The surface at issue is mostly helical. One face of the target's helices offers a phenylalanine, small nonpolar residues, several glutamates and a run of glutamines, and beside it lie strand and loop segments carrying leucines, a lysine, a proline and an alanine. The target is a HicB family antitoxin from Rhizorhabdus, of the type II toxin-antitoxin systems, in which the antitoxin is a protein that neutralises a partner toxin. The binder is a nanobody, a single antibody domain that makes most of its contacts through three loops, CDR1, CDR2 and CDR3. Every structure here is a model, and every verdict on binding is a calculation from how well a structure prediction model rated the interface; nothing was measured.

Target sequence: MGIYLKGLELYPARVHCEGGLYQADFIDIPHCRAYGTSAIEAEFAAAEALQQHAQMLGRYGRHLPLPSIPAREHRLPDSYVAFIPAPAV
Starting nanobody: QVQLVESGGALVQPGGSLRLSCAASGFTSPLSSMRWYRQAPGKEREWVAGMLVVIDSPSYEDSVKGRFTISRDDARNTVYLQMNSLKPEDTAVYYCNVFNGQYYWGQGTQVTVSS

This is the structural model for those sequences.
């Protein structure tokens, strides 16, 4: 069961900074990631990356995997989890 | 053909206001997000504001929060940046960027804040 905002599933993405560049990596979607010069820009870009990934899957008749609900106590140093809205269907 | 045209850039005094427009035409798919970037001379381009259409949610870089407002007019297919309480540090070329599954950039419009 996923987390929802305005009827949209939310996908968790881990945001971290490495070498002055922020990177968002989707926990449930290997190799789907986005970048920004700030955490907020990276989260924003993650929503666009998720849409591109969903479009790619749709060309092959596939859908995004179900999002997980990561444990709130599962922290890594210098990172956090953002919840990114799925594209509208 | 797809086009993005920014307008509204001008020379203004500190404390003044401007409204930038980004008129989009020729798109066959709805826009999913809109962004404003700016680039000052000798500096890297920085993100200023963005809007995710699906949740109607604006986001802002910290230095412009409370002063700038991103908005859109779907009937005119236009993105706006309302810029209030302008400072010399806001001097830059402002670029519109939109996304509909692919990214598109405007040509930029110059904003100069000077006495």
């Amino acid at each position: 069961m996923g987390i929802y905002l305005k009827g949209l599933e939310l996908y968790p993405a881990r945001v971290h900074c490495e070498g002055g560049l922020y990177q968002a990596d989707f926990i449930d979607i290997p190799h789907c990631r986005a970048y920004g010069t700030s955490a907020i820009e990276a989260e924003f870009a993650a929503a666009e990356a998720l849409q591109q990934h969903a479009q790619m899957l749709g060309r092959y008749g596939r859908h995004l995997p179900l999002p997980s609900i990561p444990a709130r106590e599962h922290r890594l140093p210098d990172s956090y989890v953002a919840f990114i809205p799925a594209p509208a269907v | 053909q797809v086009q993005l045209v920014e307008s509204g850039g001008a020379l203004v005094q500190p404390g003044g206001s401007l409204r930038l427009s980004c008129a989009a035409s020729g798109f066959t798919s709805p826009l999913s997000s809109m962004r404003w970037y700016r680039q000052a001379p000798g500096k890297e381009r920085e993100w200023v504001a963005g809007m995710l259409v699906v949740i109607d949610s604006p986001s802002y870089e910290d230095s412009v929060k409370g002063r700038f407002t991103i908005s859109r007019d779907d009937a005119r297919n236009t993105v706006y940046l309302q810029m209030n309480s302008l400072k010399p540090e806001d001097t830059a070329v402002y670029y519109c960027n939109v996304f509909n599954g692919q990214y598109y950039w405007g040509q930029g419009t110059q904003v100069t804040v000077s006495s």

Residues are numbered sequentially along each chain, not by an antibody scheme. In the starting model, the nanobody's Arg35 formed salt bridges with target Glu41 and Glu48 and packed on Phe44. Around it, Ser33 and Tyr103 also met Glu48, Leu52 lay on Phe44 and Ala47, and Phe99 covered Glu48, Gln51 and Gln52. At the edge, Val54 and Ile55 reached Leu5, Lys6, Leu8, Pro85 and Ala88. Tyr37 and Trp47, from the framework, touched Glu41, and Trp47 also touched Ile40.

The first variant combined p.Ser33Asn, p.Met51Phe and p.Gly101Ser. Ser33 packed on Phe44 and Glu48 and hydrogen-bonded to Glu48; Met51 only grazed Phe44; Gly101 gave a backbone hydrogen bond to Gln52. Predicted affinity was far lower, and the starting design remained the best design so far. The model could not place the three new residues with confidence. Phe51 may have been hard to accommodate, being a rigid ring where contact had been slight, but the three mutations were not separated.

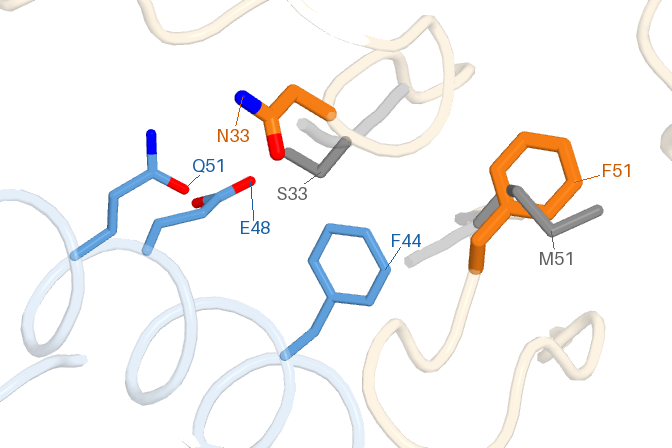
p.Ser33Asn and p.Met51Phe laid onto the earlier design's pose, with the old side chains gray, the new ones orange and target residues Phe44, Glu48 and Gln51 blue. Here and below, any dashes link polar atoms that lie close in one sampled model; a bond that most other predictions lack is treated as absent in the text.

The next variant paired p.Ser33Thr with p.Asp56Ser. Ser33 had the contacts just described, while Asp56, in CDR2, had no steady contact with the target. By the score the variant was on a par with its parent, so neither mutation was carried forward. Thr33 kept the packing on Phe44 and Glu48 and the hydrogen bond to Glu48, probably because threonine, like serine, carries a hydroxyl. Elsewhere Pro30 and Ser32 gained contacts, while Tyr37 lost its hydrogen bond to Glu41 and Leu52 its packing on Ala47.

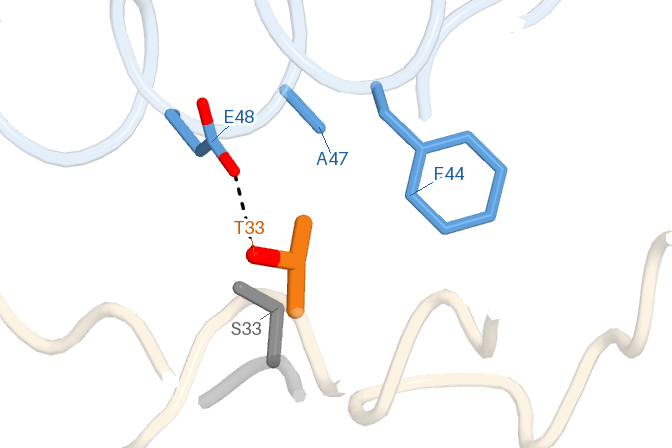
p.Ser33Thr near target residues Phe44, Ala47 and Glu48.

Another variant brought together p.Arg35Glu, p.Ile55Thr and p.Gly101Lys. Arg35 held the salt bridges to Glu41 and Glu48, Ile55 packed on Leu5, Lys6 and Pro85 and made a backbone hydrogen bond to Lys6, and Gly101 had its backbone bond to Gln52. The variant was far inferior by the score and was dropped. None of the new residues had a reliable modelled position. A glutamate facing two target glutamates would be expected to repel them, though the other changes may have contributed.

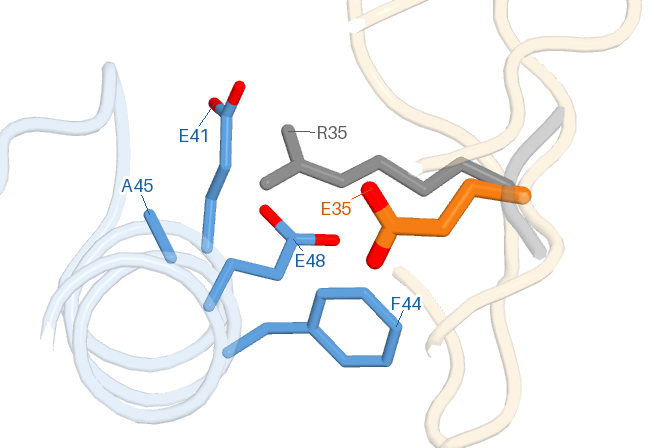
p.Arg35Glu laid onto the earlier design's pose, with target residues Glu41, Phe44, Ala45 and Glu48.

Then came p.Gly50Glu with p.Phe99Lys. Gly50, in CDR2, made only slight contact with Phe44, whereas Phe99, in CDR3, packed on Glu48, Gln51 and Gln52. This pair was predicted to diminish binding severely, and the best design so far was kept. The model offered no trustworthy contacts for either replacement. Losing the broad aromatic face of Phe99 is a likely part of the cost, but Glu50 cannot be excluded.

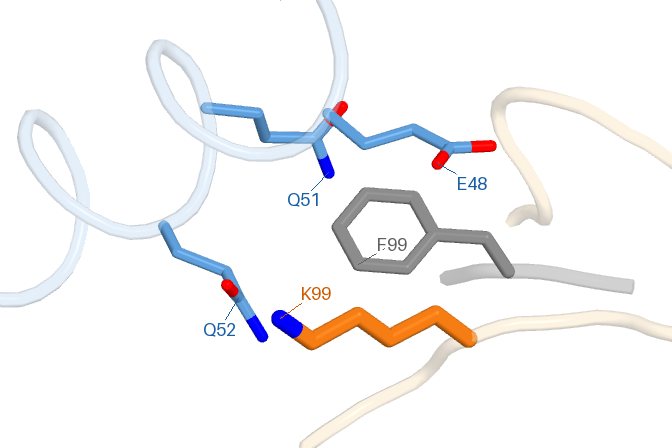
p.Phe99Lys laid onto the earlier design's pose, with target residues Glu48, Gln51 and Gln52.

The following variant carried p.Ser33Pro, p.Leu52Met and p.Gly101Leu. It replaced the Ser33 that bonded to Glu48, the Leu52 that packed on Phe44 and Ala47, and the Gly101 whose backbone met Gln52. Predicted affinity fell steeply, and the starting design still stood. Again the new residues could not be located confidently. Proline's side chain cannot form the hydrogen bond that serine and threonine made to Glu48, which may have hurt; the result does not isolate Met52 or Leu101.

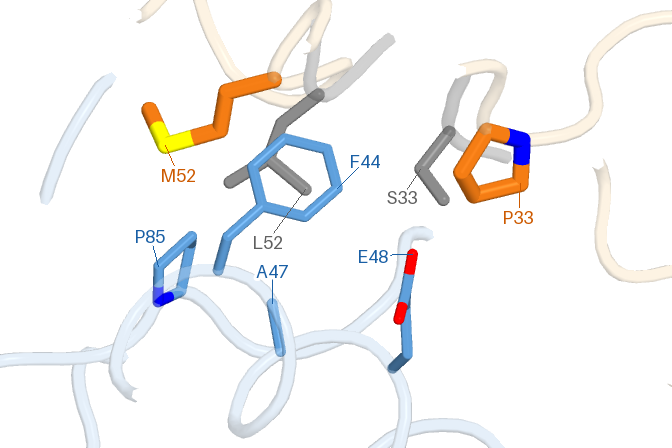
p.Ser33Pro and p.Leu52Met laid onto the earlier design's pose, with target residues Phe44, Ala47, Glu48 and Pro85.

A further variant joined p.Ser32Val, p.Ser33Thr and p.Leu52Ile. Ser32 had hydrogen-bonded to Gln51, Ser33 had served Phe44 and Glu48, and Leu52 had packed on Phe44 and Ala47. The variant was superior by the score, and all three mutations were carried forward. Val32 packed on Ala47 and Gln51, Thr33 repeated serine's contacts, and Ile52 kept its old neighbours and added Pro85. Greater nonpolar contact probably helped, although no single mutation can claim the gain. It came despite the loss of Val54's packing on Ala88, Phe99's on Gln51 and Gly101's backbone bond to Gln52.

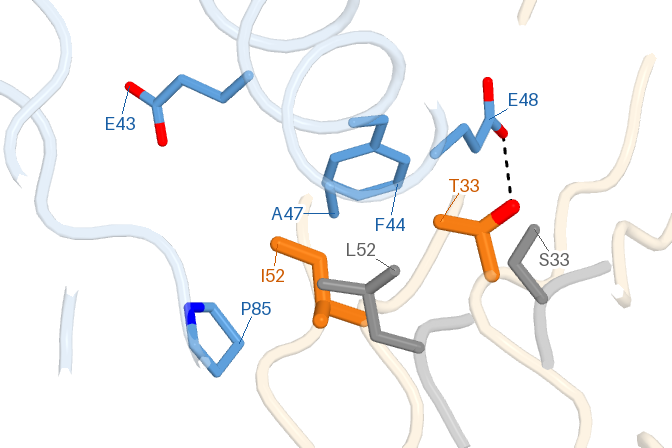
p.Ser33Thr and p.Leu52Ile near target residues Glu43, Phe44, Ala47, Glu48 and Pro85.

On this new background, p.Ser57Gly and p.Ser59Asp altered the end of CDR2. Ser57 had no steady target contact, and Ser59 lightly touched Ile40 and Phe44. Binding was predicted to be far weaker, so the two serines stayed. The model found no dependable placement for Gly57 or Asp59. A negative charge beside nonpolar residues, on a surface already rich in glutamate, is a plausible cause, but the glycine was changed in at the same time.

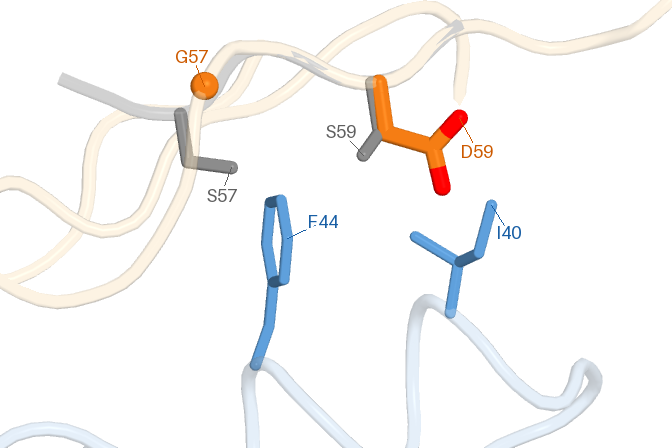
p.Ser57Gly and p.Ser59Asp laid onto the earlier design's pose, with target residues Ile40 and Phe44.

The next variant had a single mutation, p.Gly50Phe, at the glycine that just reached Phe44. It was far inferior by the score, and Gly50 was retained. Here the drop belongs to one substitution. Phe50 had no confident position, and the likely reason is size: a large ring was put where the interface had held no side chain at all.

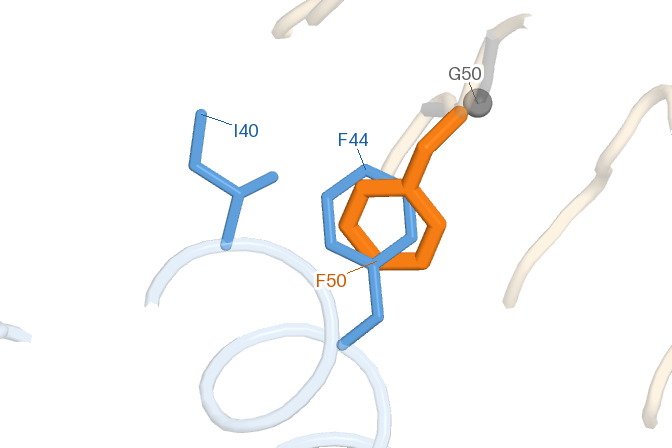
p.Gly50Phe laid onto the earlier design's pose, with target residues Ile40 and Phe44.

Position 50 changed again in a variant with p.Arg35Asn, p.Gly50Ser and p.Ile52Trp. Arg35 now packed on Phe44 with a salt bridge to Glu48, Gly50 was still at the margin of Phe44, and Ile52 packed on Phe44, Ala47 and Pro85. Predicted affinity was much lower, and nothing was carried forward. No contacts could be assigned to the replacements with confidence. Asparagine has no charge with which to answer Glu48, a probable loss, but bulky Trp52 and Ser50 are confounded with it.

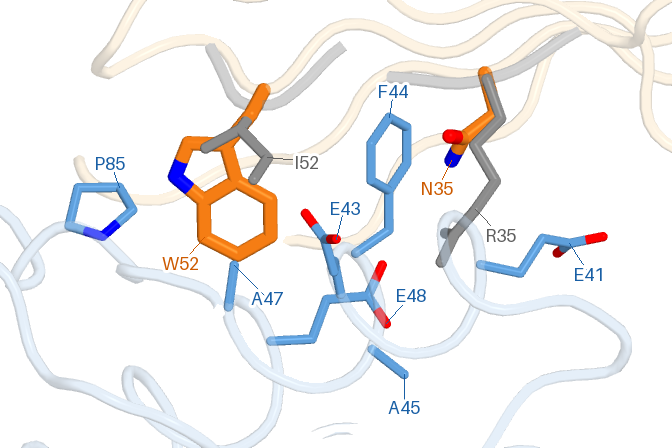
p.Arg35Asn and p.Ile52Trp laid onto the earlier design's pose, with target residues including Glu41, Phe44, Ala47, Glu48 and Pro85.

Next, p.Ile52Leu was combined with p.Phe99Val and p.Gly101Phe. Ile52 had its three nonpolar partners, Phe99 packed on Glu48 and Gln52, and Gly101 lay only lightly against Gln51 and Gln52. The combination was predicted to diminish binding greatly, leaving the best design so far unchanged. The new side chains had no settled place in the model. Valine is smaller than phenylalanine and lacks its ring, so lost coverage at position 99 may be one cause among three candidates.

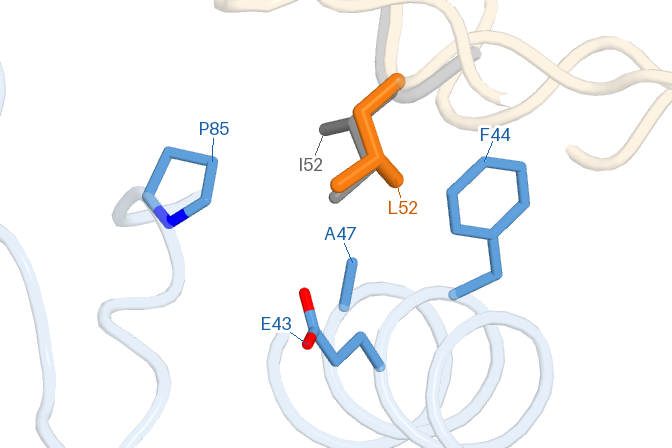
p.Ile52Leu laid onto the earlier design's pose, with target residues Glu43, Phe44, Ala47 and Pro85.

Another variant introduced p.Arg35His, p.Ile55Trp and p.Asn100Leu. Arg35 paired with Glu48 and packed on Phe44, Ile55 packed on Leu5 and Pro85, and Asn100 touched Gln51 weakly. By the score this was far inferior, and the three original residues were kept. None of the substitutes was confidently positioned. Histidine is shorter than arginine and much less reliably charged, which could weaken the pairing with Glu48; the shares of Trp55 and Leu100 remain unknown.

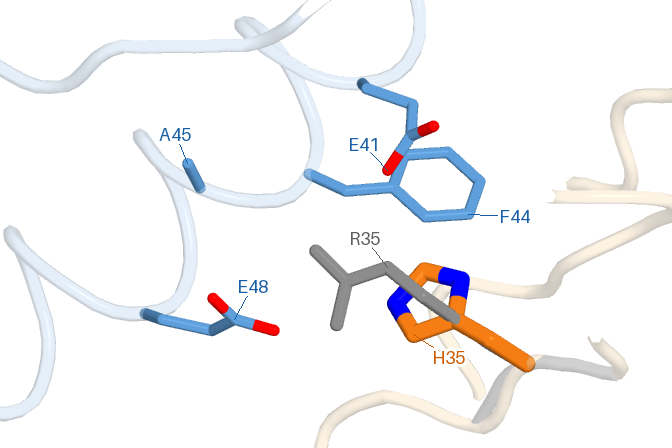
p.Arg35His laid onto the earlier design's pose, with target residues Glu41, Phe44, Ala45 and Glu48.

The next variant grouped p.Leu31Pro, p.Val32Ile and p.Ile52Leu. Leu31 had no steady contact, Val32 packed on Ala47 and Gln51, and Ile52 on Phe44, Ala47 and Pro85. Predicted affinity dropped sharply, and the variant was rejected. This time the contacts could be read: Ile32 matched Val32, while Leu52 kept only Phe44. Reduced nonpolar packing at position 52 may have contributed, but the contacts do not account for so large a fall, and Pro31 may also matter.

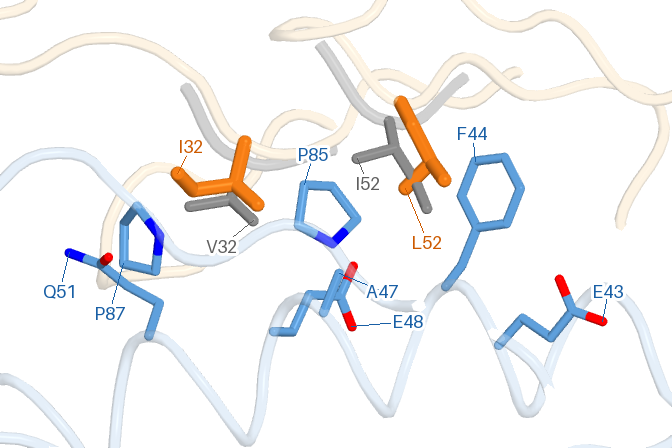
p.Val32Ile and p.Ile52Leu near target residues including Phe44, Ala47, Glu48, Gln51 and Pro85.

Three interface positions changed together in p.Arg35Thr, p.Ile52Met and p.Phe99Leu. They supplied, respectively, the salt bridge to Glu48, the packing on Phe44, Ala47 and Pro85, and the packing on Glu48 and Gln52. The variant was predicted to bind far less well, and the best design so far held its place. The model gave no firm contacts for the new residues. Threonine cannot form arginine's salt bridge, and leucine lacks phenylalanine's ring; either loss, or both, may be involved.

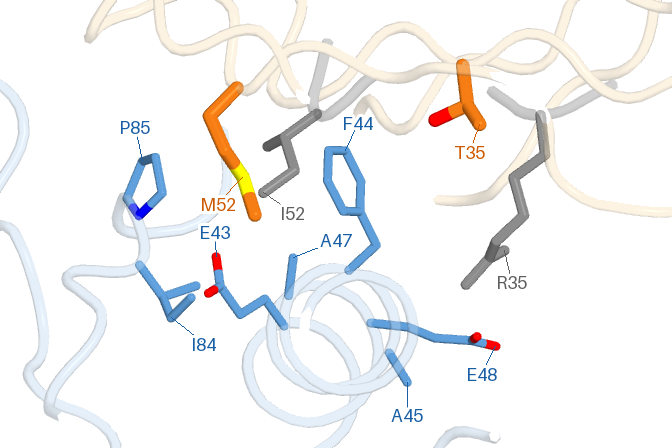
p.Arg35Thr and p.Ile52Met near target residues including Phe44, Ala47, Glu48 and Pro85.

Then p.Met34Ala and p.Val54Ala trimmed two side chains. Met34, in CDR1, barely met Phe44, and Val54, in CDR2, packed on Leu8 and Pro85. Together they were predicted to boost binding, and both were carried forward. Ala34 still made a marginal contact with Phe44, and Ala54 had only faint contact with Lys6 and Leu8. Phe99 regained its packing on Gln51, but Tyr37 lost its hydrogen bond to Glu41. The contacts do not explain the improvement, nor which alanine produced it.

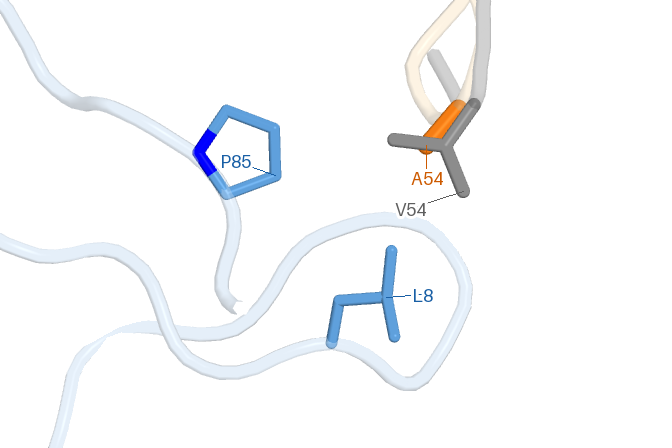
p.Val54Ala near target residues Leu8 and Pro85.

From this updated design, a variant took on p.Arg35Pro, p.Phe99Leu and p.Tyr103Phe. Arg35 again had salt bridges to both Glu41 and Glu48, Phe99 packed on Glu48, Gln51 and Gln52, and Tyr103 packed on and hydrogen-bonded to Glu48. The result was far inferior by the score, and none of the three was adopted. Their replacements had no dependable pose. Proline removes the positive charge and phenylalanine lacks tyrosine's hydroxyl, so poorer engagement of the glutamates is a reasonable inference.

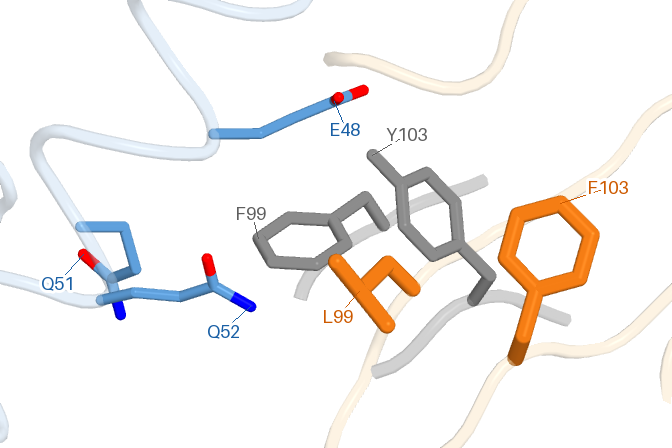
p.Phe99Leu and p.Tyr103Phe laid onto the earlier design's pose, with target residues Glu48, Gln51 and Gln52.

The next variant tested p.Asp56Ser alone; Asp56 was now in slight contact with Lys6. Predicted affinity was essentially unchanged, and Asp56 stayed. Ser56 touched Lys6 just as lightly, while neighbouring Ile55 regained a backbone hydrogen bond to Lys6. Although aspartate's charge is opposite to lysine's, so slight a contact probably contributed little.

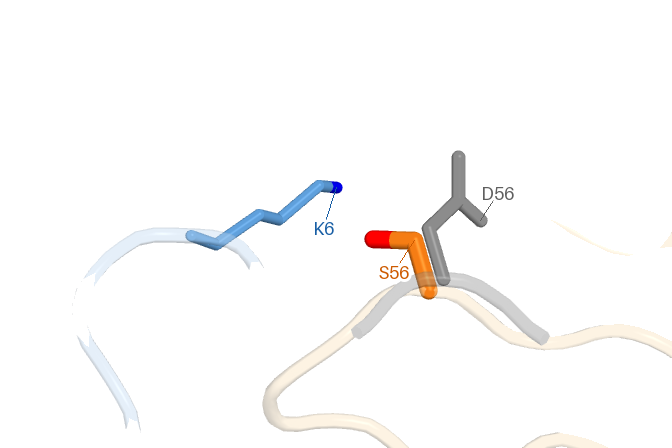
p.Asp56Ser near target residue Lys6.

Another single mutation, p.Gly101Leu, followed at the CDR3 glycine, which sat lightly against Gln52 and Gln55. The variant was superior by the score and became the best design so far. Leu101 made backbone hydrogen bonds to Gln51 and Gln52, and its side chain packed on Gln51 and Gln55. Pro30 gained packing on Ala88, Val32 on Glu48, and Asn100 a hydrogen bond to Gln51; Trp47 lost Ile40 and Phe99 lost Gln51. The added nonpolar side chain probably helped by covering more of the glutamine row.

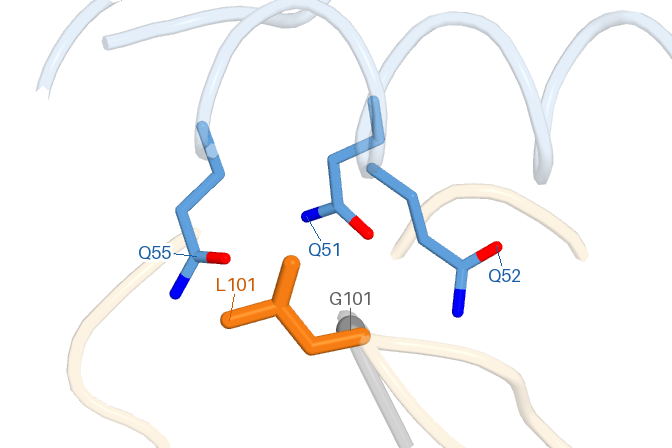
p.Gly101Leu near target residues Gln51, Gln52 and Gln55.

No further variants were made, so this design is the overall best, with predicted affinity far higher than that of the starting nanobody. It carries p.Ser32Val, p.Ser33Thr, p.Met34Ala, p.Leu52Ile, p.Val54Ala and p.Gly101Leu.

Final nanobody: QVQLVESGGALVQPGGSLRLSCAASGFTSPLVTARWYRQAPGKEREWVAGMIVAIDSPSYEDSVKGRFTISRDDARNTVYLQMNSLKPEDTAVYYCNVFNLQYYWGQGTQVTVSS

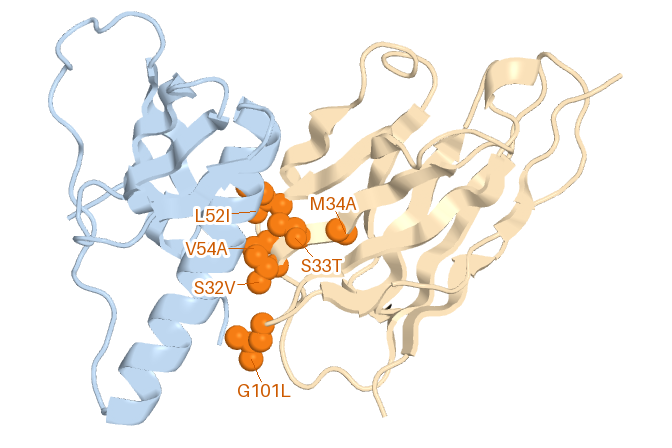
The whole final complex, with the target pale blue, the binder pale orange and the side chains that differ from the start shown as orange spheres.

What the predictions favor is a binder that matches this surface's mixture of acid, nonpolar patch and glutamine. Position 35 should keep its arginine, facing Glu41 and Glu48: glutamate, asparagine, histidine, threonine and proline all appeared in much poorer variants, though always with other mutations. Position 33 suits a small hydroxyl residue, serine or threonine, and Tyr103 is worth keeping for Glu48. Around Phe44, Ala47 and Pro85, position 52 favors isoleucine, with valine at 32 beside it, but neither was tested alone.

Phe99 looks valuable as a broad aromatic side chain, since lysine, valine and leucine there all accompanied large predicted losses. Leucine at 101 has firmer support, having helped by itself in the later background, even though an earlier combination containing it fared badly. Gly50 should stay small: phenylalanine alone was very costly. Asp56 can become serine with little predicted effect, while alanines at 34 and 54 are favored only as a pair. It is also prudent to avoid new negative charge near the glutamates, and to note that framework Arg72 lies close to target Lys6, a like-charge pairing that no variant addressed.